# Nanobody variants against Enterococcus guanylate kinase

The target, guanylate kinase from Enterococcus: MNHCYLFIGPSGSGKTTLAEKAFNPEQKIISYTTRAPRENEEHGRDYYFVSKKEFKQMVNHDQFAEYDVYDDHFYGIAKSTLSEALAIGDCYDPITTTGFINLYRVFGEQMVPIWINISRETMITRLEKRASAGDLERRLAIFQEDQESLERLKKFPNLIEIDGETSLDSMLSQLRQALK

The starting nanobody, numbered sequentially along its chain: QVQLQESGGGLVQAGGSLRLSCTTSGFRSGIVILSWFRQAPGEEREFVGAIDTVVEKTDYADSVEGRFTISRDNAKNTFYLQMNSLKTEDTAVYYCARSSSTFGFSRDPLDMYVWGQGTQVTVSS

Here is the predicted structure of the unmutated complex.
């Protein structure tokens, strides 16, 4: 049985970097977005870039396993995208706790949550090194959600927890051991 | 810090109207599903209605269908509950609440992640 490995953790946890080290780029789930592509982004590689009208039509036709709004843009993972990827092999995506729960309700145990555990102090420190002056509110939002995210994930028997306070190599080793 | 704040409650005569507001906050976050619940003294929280902001569809409890309307103002990050033809059984504390886009609308209070503090609506006969 093929699985989708969903990397969950606060901003600054290293979830994207770990996922990209553990999996080939071809294994990444490609989401839909209504955001305009950036200069170095390509349709079908980074996102499926669609209009708001197209996105709403997909919602109305029940085509998304989950969808959300961020920074006034819509984001969604199509049911067909996941079904087709799982037919080929294992896949992965960095995602929110809520995004994982939505996908699990549709696809069940094939959705495997991977939680990257870091302290609040580590999260804030890493965000300050990468963040613009406007990221203070993001840190507060992450703090508010992070306190409850792990408790919500503990309900899932296939949860994998990774110690994000360790090096990237150590995190990768922990992940590979858990996937055996 | 308050993510959802209700306002507009008060005392109104049966047959009257009242409009509640739910002001939202959150840097770069939007709300996909915004729901309204109410709670009369000694009772559990009861679903009133919800809106999906992406497709702009609504769902209403049978008891308020045709009398209540949910809308929003994107520019003000505010949701509204317009309550018309009010009855004494509409007396309750009204809450707005947030949930995710799980298989459409949920009417279960346990599926809500964030609640406002509530606003009292009292309908006199």
């Amino acid at each position: 049985m093929n699985h989708c490995y969903l990397f969950i953790g606060p901003s600054g946890s290293g979830k994207t970097t770990l996922a990209e080290k553990a999996f080939n780029p071809e294994q990444k789930i490609i989401s839909y977005t209504t955001r305009a592509p950036r200069e170095n982004e390509e349709h079908g590689r980074d996102y499926y870039f669609v209009s708001k009208k197209e996105f709403k039509q997909m919602v109305n036709h029940d085509q998304f396993a989950e969808y959300d709004v961020y920074d006034d843009h819509f984001y969604g993972i199509a049911k067909s995208t996941l079904s087709e990827a799982l037919a080929i092999g294992d896949c992965y995506d960095p995602i929110t706790t809520t995004g994982f729960i939505n996908l699990y309700r549709v696809f069940g145990e094939q959705m495997v949550p991977i939680w990257i555990n870091i302290s609040r102090e580590t999260m804030i420190t890493r965000l300050e090194k990468r963040a613009s002056a406007g990221d203070l509110e993001r840190r507060l939002a992450i703090f508010q959600e992070d306190q409850e995210s792990l408790e919500r994930l503990k309900k899932f028997p296939n949860l994998i927890e990774i110690d994000g306070e360790t090096s990237l190599d150590s995190m990768l080793s922990q992940l590979r051991q858990a996937l055996k | 810090q308050v993510q959802l704040q209700e306002s507009g409650g008060g005392l109104v005569q049966a047959g009257g109207s009242l409009r509640l507001s739910c002001t939202t906050s959150g840097f770069r976050s939007g709300i996909v599903i915004l729901s309204w619940f109410r709670q009369a003294p000694g009772e559990e929280r009861e679903f009133v209605g919800a809106i999906d902001t992406v497709v702009e569809k609504t769902d209403y409890a049978d008891s308020v269908e045709g009398r209540f309307t949910i809308s929003r103002d994107n520019a003000k990050n505010t949701f509204y509950l317009q309550m018309n033809s009010l009855k004494t059984e509409d007396t309750a504390v009204y809450y707005c609440a947030r949930s995710s886009s799980t298989f459409g609308f949920s009417r279960d209070p346990l599926d809500m992640y964030v609640w406002g503090q509530g606003t009292q609506v009292t309908v006199s006969s």

All structures and effects on binding described here were computed, and none was measured by experiment.

Round 1. Against the starting design, which served as the first template, S101R in CDR3 was computed to be negative for binding. The serine had rested against the target's Y67 and hydrogen-bonded to its backbone. The arginine variant could not be placed reliably, so any explanation is tentative, but a positive charge may have been unwelcome near the target's R105.

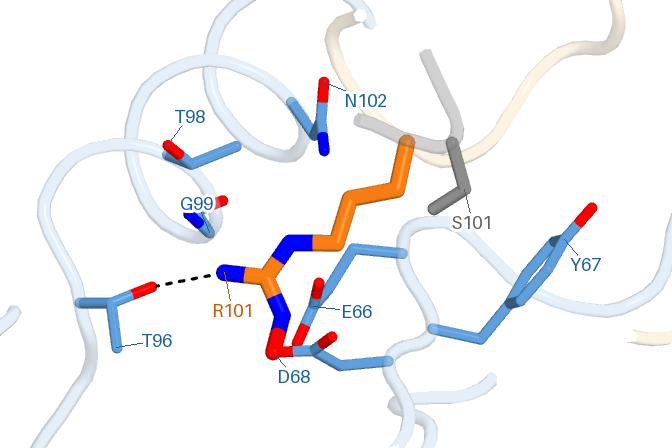
S101R, with the old side chain in gray, the new one in orange, and target residues including Y67, T98 and N102 in blue. Here and below, any dashes link polar atoms that lie close in one sampled model; only those that persist from model to model count as bonds in the text.

Round 2. With V54Q in CDR2 and D111Q in CDR3, the binder was expected to bind far less tightly. V54 had nestled among the target's aromatic F55, Y67 and F74, while D111 had formed a salt bridge with target R105. No dependable pose emerged, and the cost could have come from putting a polar group in an aromatic patch, removing the charge pair, or both.

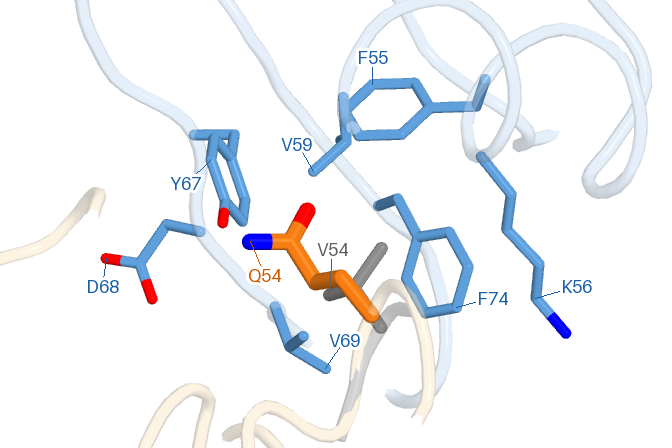
V54Q laid onto the template's pose, beside target F55, Y67 and F74.

Round 3. As a result of F103M in CDR3, predicted affinity was neither gained nor lost, and the template stayed. Phenylalanine had lain against the target's R105 and V106, whereas methionine reached A65, E66, Y67 and N102. Binder R98 gained a salt bridge to target E145, but binder S101 let go of target Y67, suggesting a roughly even trade.

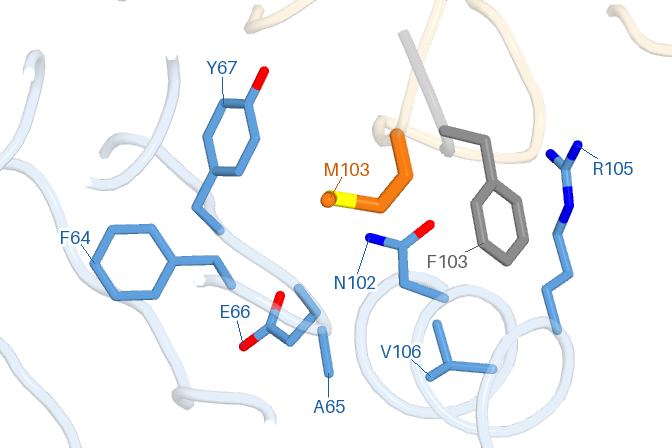
F103M among target A65, Y67, N102, R105 and V106.

Round 4. Compared with the template, D52N in CDR2 was computed to be positive for binding and was carried forward. Asparagine kept the hydrogen bond to the target's Y67 but no longer packed against it, and binder V32 lost touch with target V69. These contacts did not explain the gain, though a neutral amide may be easier to shield from water than a charged carboxylate.

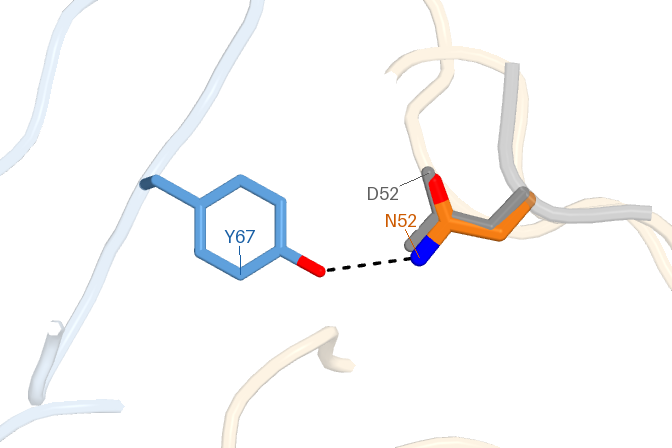
D52N next to target Y67.

Round 5. With V32H in CDR1, the binder was expected to hold on much less tightly. Valine had sat against Y67 and D68 on a strand of the target. The histidine variant gave no trustworthy pose; perhaps its larger, more polar ring did not fit that space.

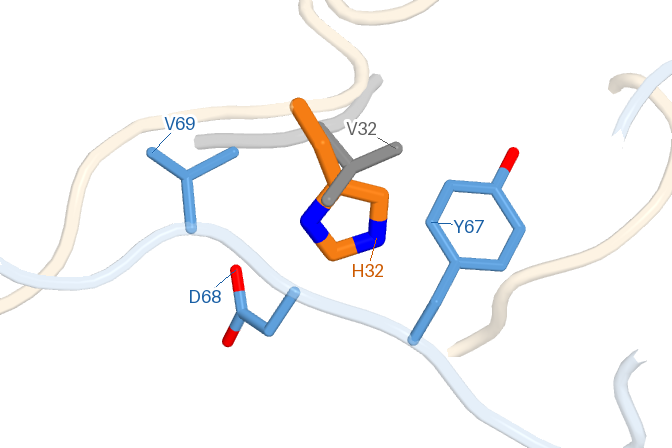
V32H beside target Y67, D68 and V69.

Round 6. As a result of F103L and L110D in CDR3, predicted affinity was gained, and both substitutions entered the template. Position 103 left the target's R105 and V106 for A65 and N102. Binder S101 picked up contacts with target N102 and R105, and binder T102 hydrogen-bonded to the backbone of target Y67. Position 110 made no lasting contact before or after. The loop may have seated better, but neither substitution was tested alone.

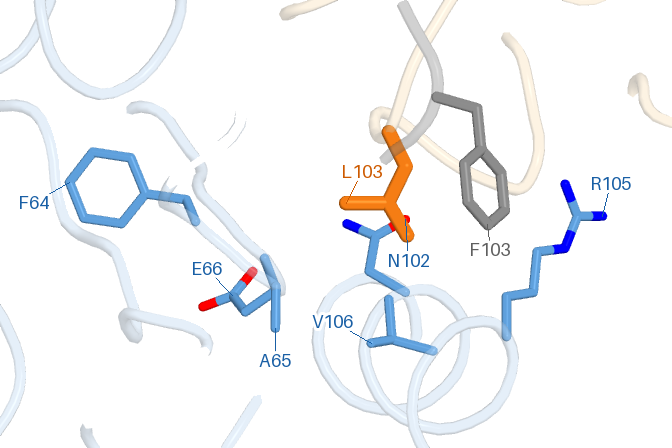
F103L with target A65, N102, R105 and V106.

Round 7. Y113N in CDR3 was computed to be negative for binding relative to the template. Tyrosine had leaned on the target's R152, while the shorter asparagine only grazed T98. Binder S101 also lost its hold on target N102 and R105. An aromatic ring offers arginine a broad, flat surface, which a small amide probably could not replace.

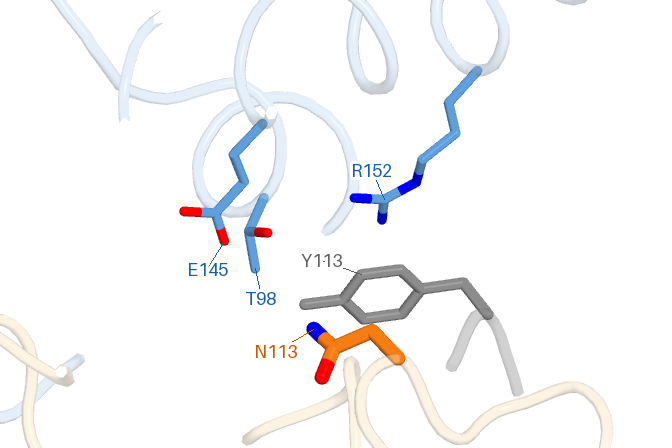
Y113N near target T98, E145 and R152.

Round 8. With S29M in CDR1 and K57G in CDR2, the binder was expected to bind less tightly. S29 had brushed the target's V69, Y70 and E145, and K57 had hydrogen-bonded to its N60; neither replacement found a steady partner. The pose shifted, with binder I31 taking over from V32 against target Y67 and D68, and binder N52 losing its hydrogen bond. Either substitution could have prompted the move.

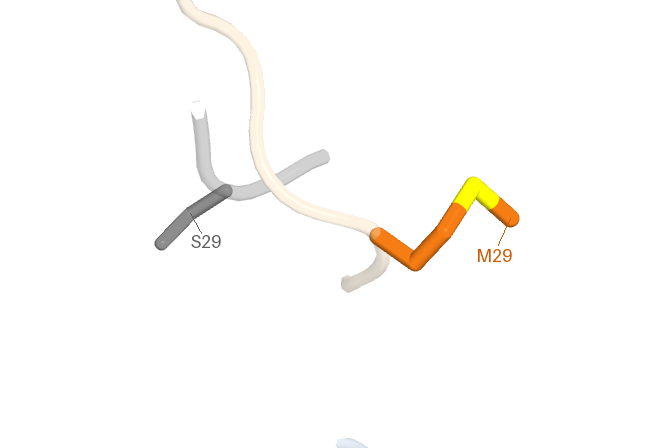
S29M, with the old binder laid onto the new pose and no target residue close enough to draw.

Round 9. As a result of R28Q and G30P in CDR1, a great deal of predicted affinity was lost. Arginine had lain against the target's acidic E145, whereas glutamine touched I142. Glycine had shared a backbone hydrogen bond with target V69, and proline, which lacks a backbone NH, merely pressed against that residue. Both the missing charge and the missing bond were plausible causes.

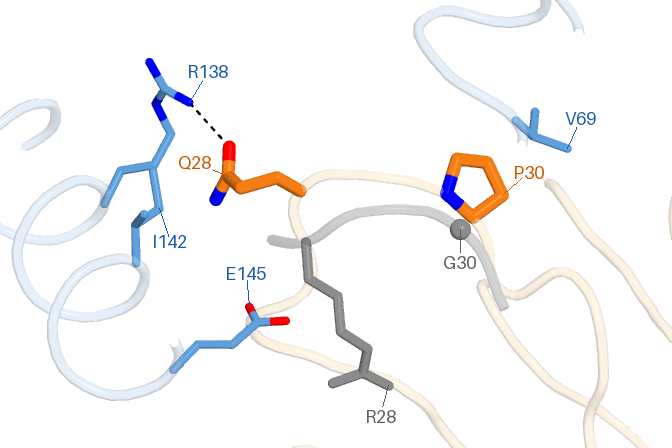
R28Q and G30P with target V69, R138, I142 and E145.

Round 10. Set against the template, S101F in CDR3 was computed to be positive for binding and was kept. Serine had touched the target's R105 and hydrogen-bonded to N102; phenylalanine retained only the R105 contact. Binder L103 gained packing against target Y67, while T102 lost a backbone hydrogen bond to that residue and D111 lost its salt bridge. Laying a ring against the arginine may have outweighed those polar losses. The result also suggested that bulk alone had not been the trouble with S101R.

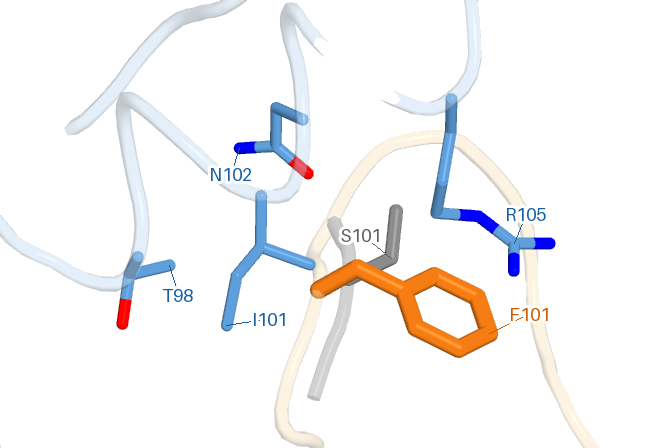
S101F beside target T98, I101, N102 and R105.

Round 11. With F27D in CDR1 and F101E in CDR3, far weaker binding was expected. F27 had covered E137, R138 and A141 on a target helix, and aspartate swapped that packing for a negative charge close to the target's E145. Glutamate at 101 formed a salt bridge with target R105, but the variant fell despite it. Lost packing and repulsion at 27 were likely contributors, although the two substitutions were not separated.

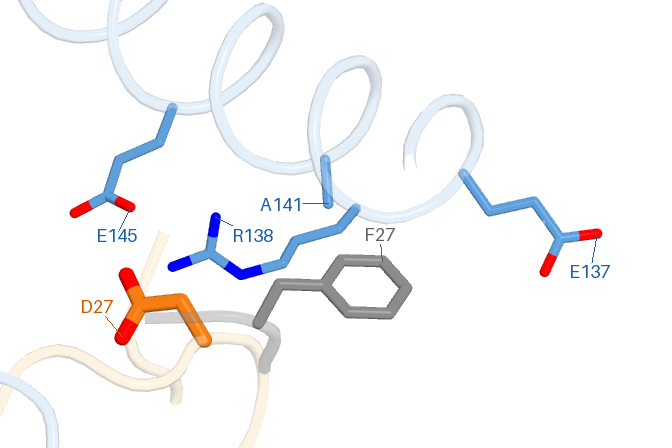
F27D with target E137, R138, A141 and E145.

Round 12. As a result of V55W in CDR2, predicted affinity dropped sharply. Valine had fitted against the target's K56, V59 and N60. Tryptophan kept the last two and hydrogen-bonded to N60, while binder K57 lost its own bond to that residue. New salt bridges appeared elsewhere, so the contacts did not readily explain so large a loss; the ring may have been too bulky for this helix surface.

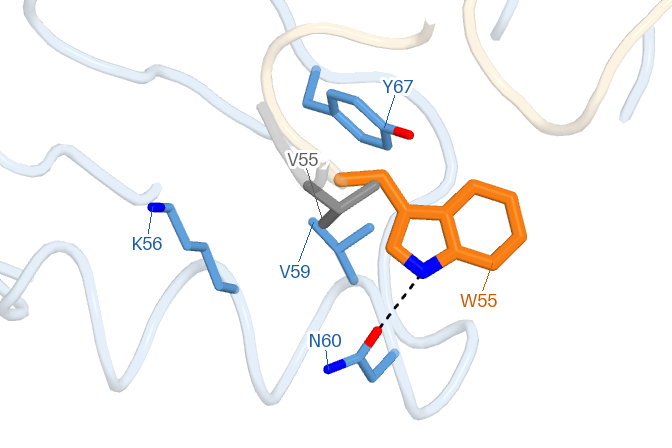
V55W beside target K56, V59, N60 and Y67.

Round 13. Together, V55H and F101D were computed to be strongly negative for binding. They replaced the valine on the target's K56, V59 and N60 and the phenylalanine on its R105 with more polar side chains. No reliable pose resulted, so lost nonpolar packing at one or both sites remained only a likely explanation.

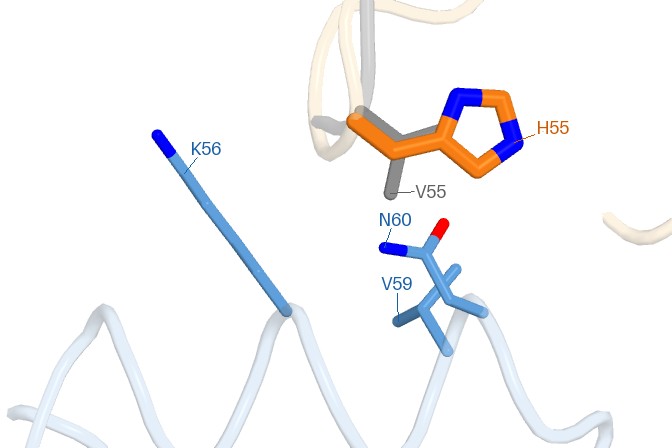
V55H near target K56, V59 and N60.

Round 14. With F101L and Y113L in CDR3, the binder was expected to bind far less tightly. L101 still met the target's R105, but L113 only skimmed T98 and R152, and binder S100 lost its backbone hydrogen bond to target R152. Leucine is hydrophobic but has no flat face, so ring shape probably mattered at one or both positions.

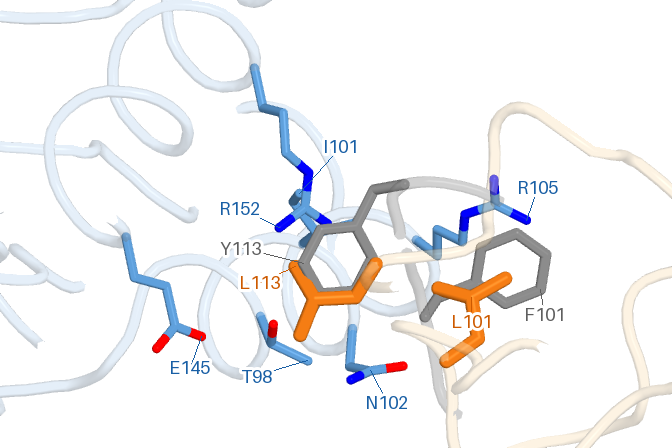
F101L and Y113L with target T98, N102, R105 and R152.

Round 15. As a result of Y113D, predicted affinity was lost. Aspartate exchanged the tyrosine's packing for a salt bridge with the target's R152, and binder D111 regained its bridge to target R105. Meanwhile, binder S100 lost its bond to target R152 and binder L103 slipped off target N102. Here a complementary charge seemed to be worth less than an aromatic surface.

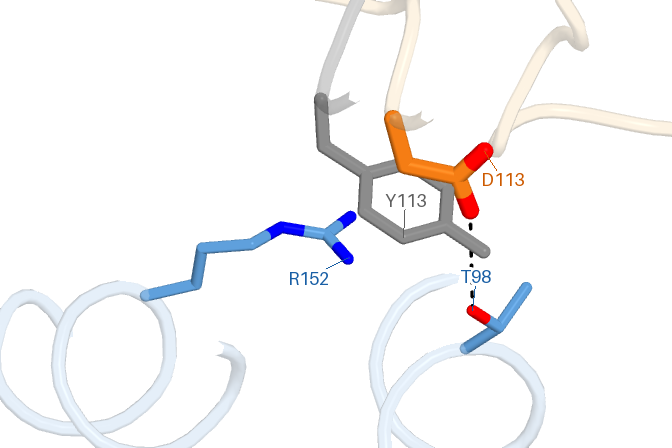
Y113D beside target T98 and R152.

Round 16. S100I in CDR3 was computed to be flat for binding, leaving the template unchanged. Serine's backbone had hydrogen-bonded to the target's R152; isoleucine packed against the target's I101 and R152 and made a backbone bond to its N102. Binder T102 and L103 each gave up an interaction with that asparagine, which may have cancelled the benefit.

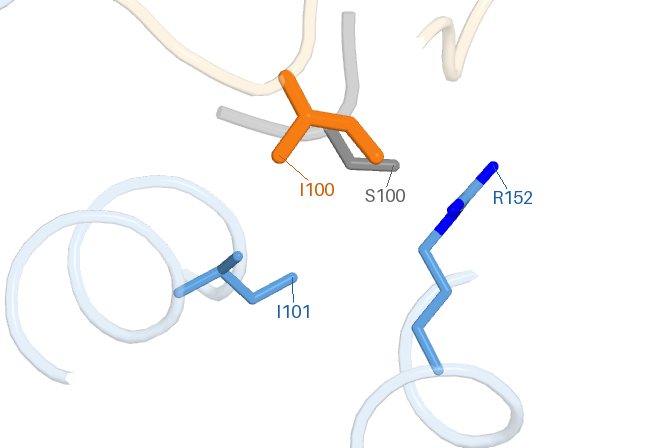
S100I with target I101 and R152.

Round 17. With V114Y in CDR3, the binder was expected to bind about as tightly as before, and the substitution was not kept. Neither side chain made a lasting contact with the target, consistent with a position outside the working interface.

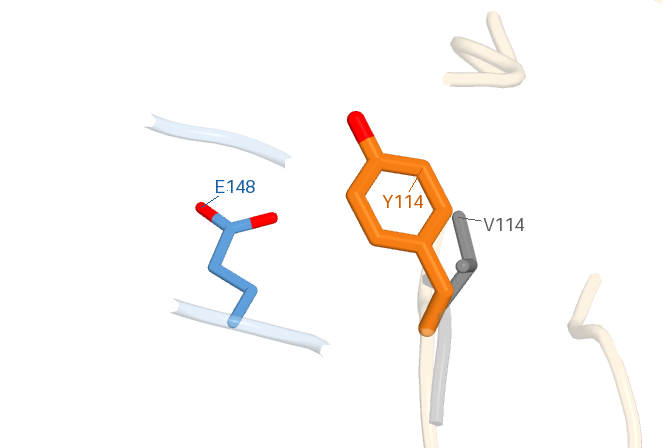
V114Y near target E148.

The best design overall was the template from round 10, which carried D52N, S101F, F103L and L110D and was predicted to bind far better than the start.

Its sequence: QVQLQESGGGLVQAGGSLRLSCTTSGFRSGIVILSWFRQAPGEEREFVGAINTVVEKTDYADSVEGRFTISRDNAKNTFYLQMNSLKTEDTAVYYCARSSFTLGFSRDPDDMYVWGQGTQVTVSS

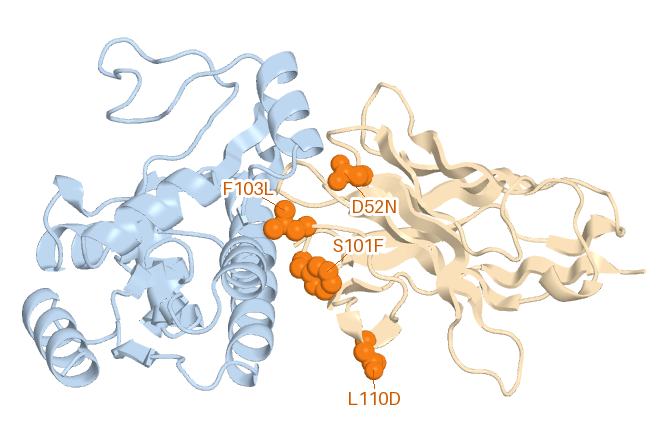
The whole final complex, with the target in pale blue, the binder in pale orange, and side chains that differ from the start as orange spheres.

For this target, the predictions favored aromatic rings against its arginines: binder F101 on R105, Y113 on R152, and F27 on the helix around R138. Around the target's Y67, they favored compact valines at binder positions 32 and 54 and a neutral hydrogen-bonding asparagine at 52. The binder's T102 and L103, the latter introduced alongside D110, linked that strand to target N102. The preferred design also kept a small nonpolar V55 and a hydrogen-bonding K57 by target N60, along with R28 and G30 in CDR1. Positions 100 and 114 tolerated the larger side chains tried.

The predictions argued against bulky rings at binder positions 32 and 55 and against removing the ring at 113. From paired substitutions only, they also cautioned against acids at 27 or 101, glutamine at 54 and proline at 30. No variant that traded an aromatic ring for a salt bridge was predicted to bind better.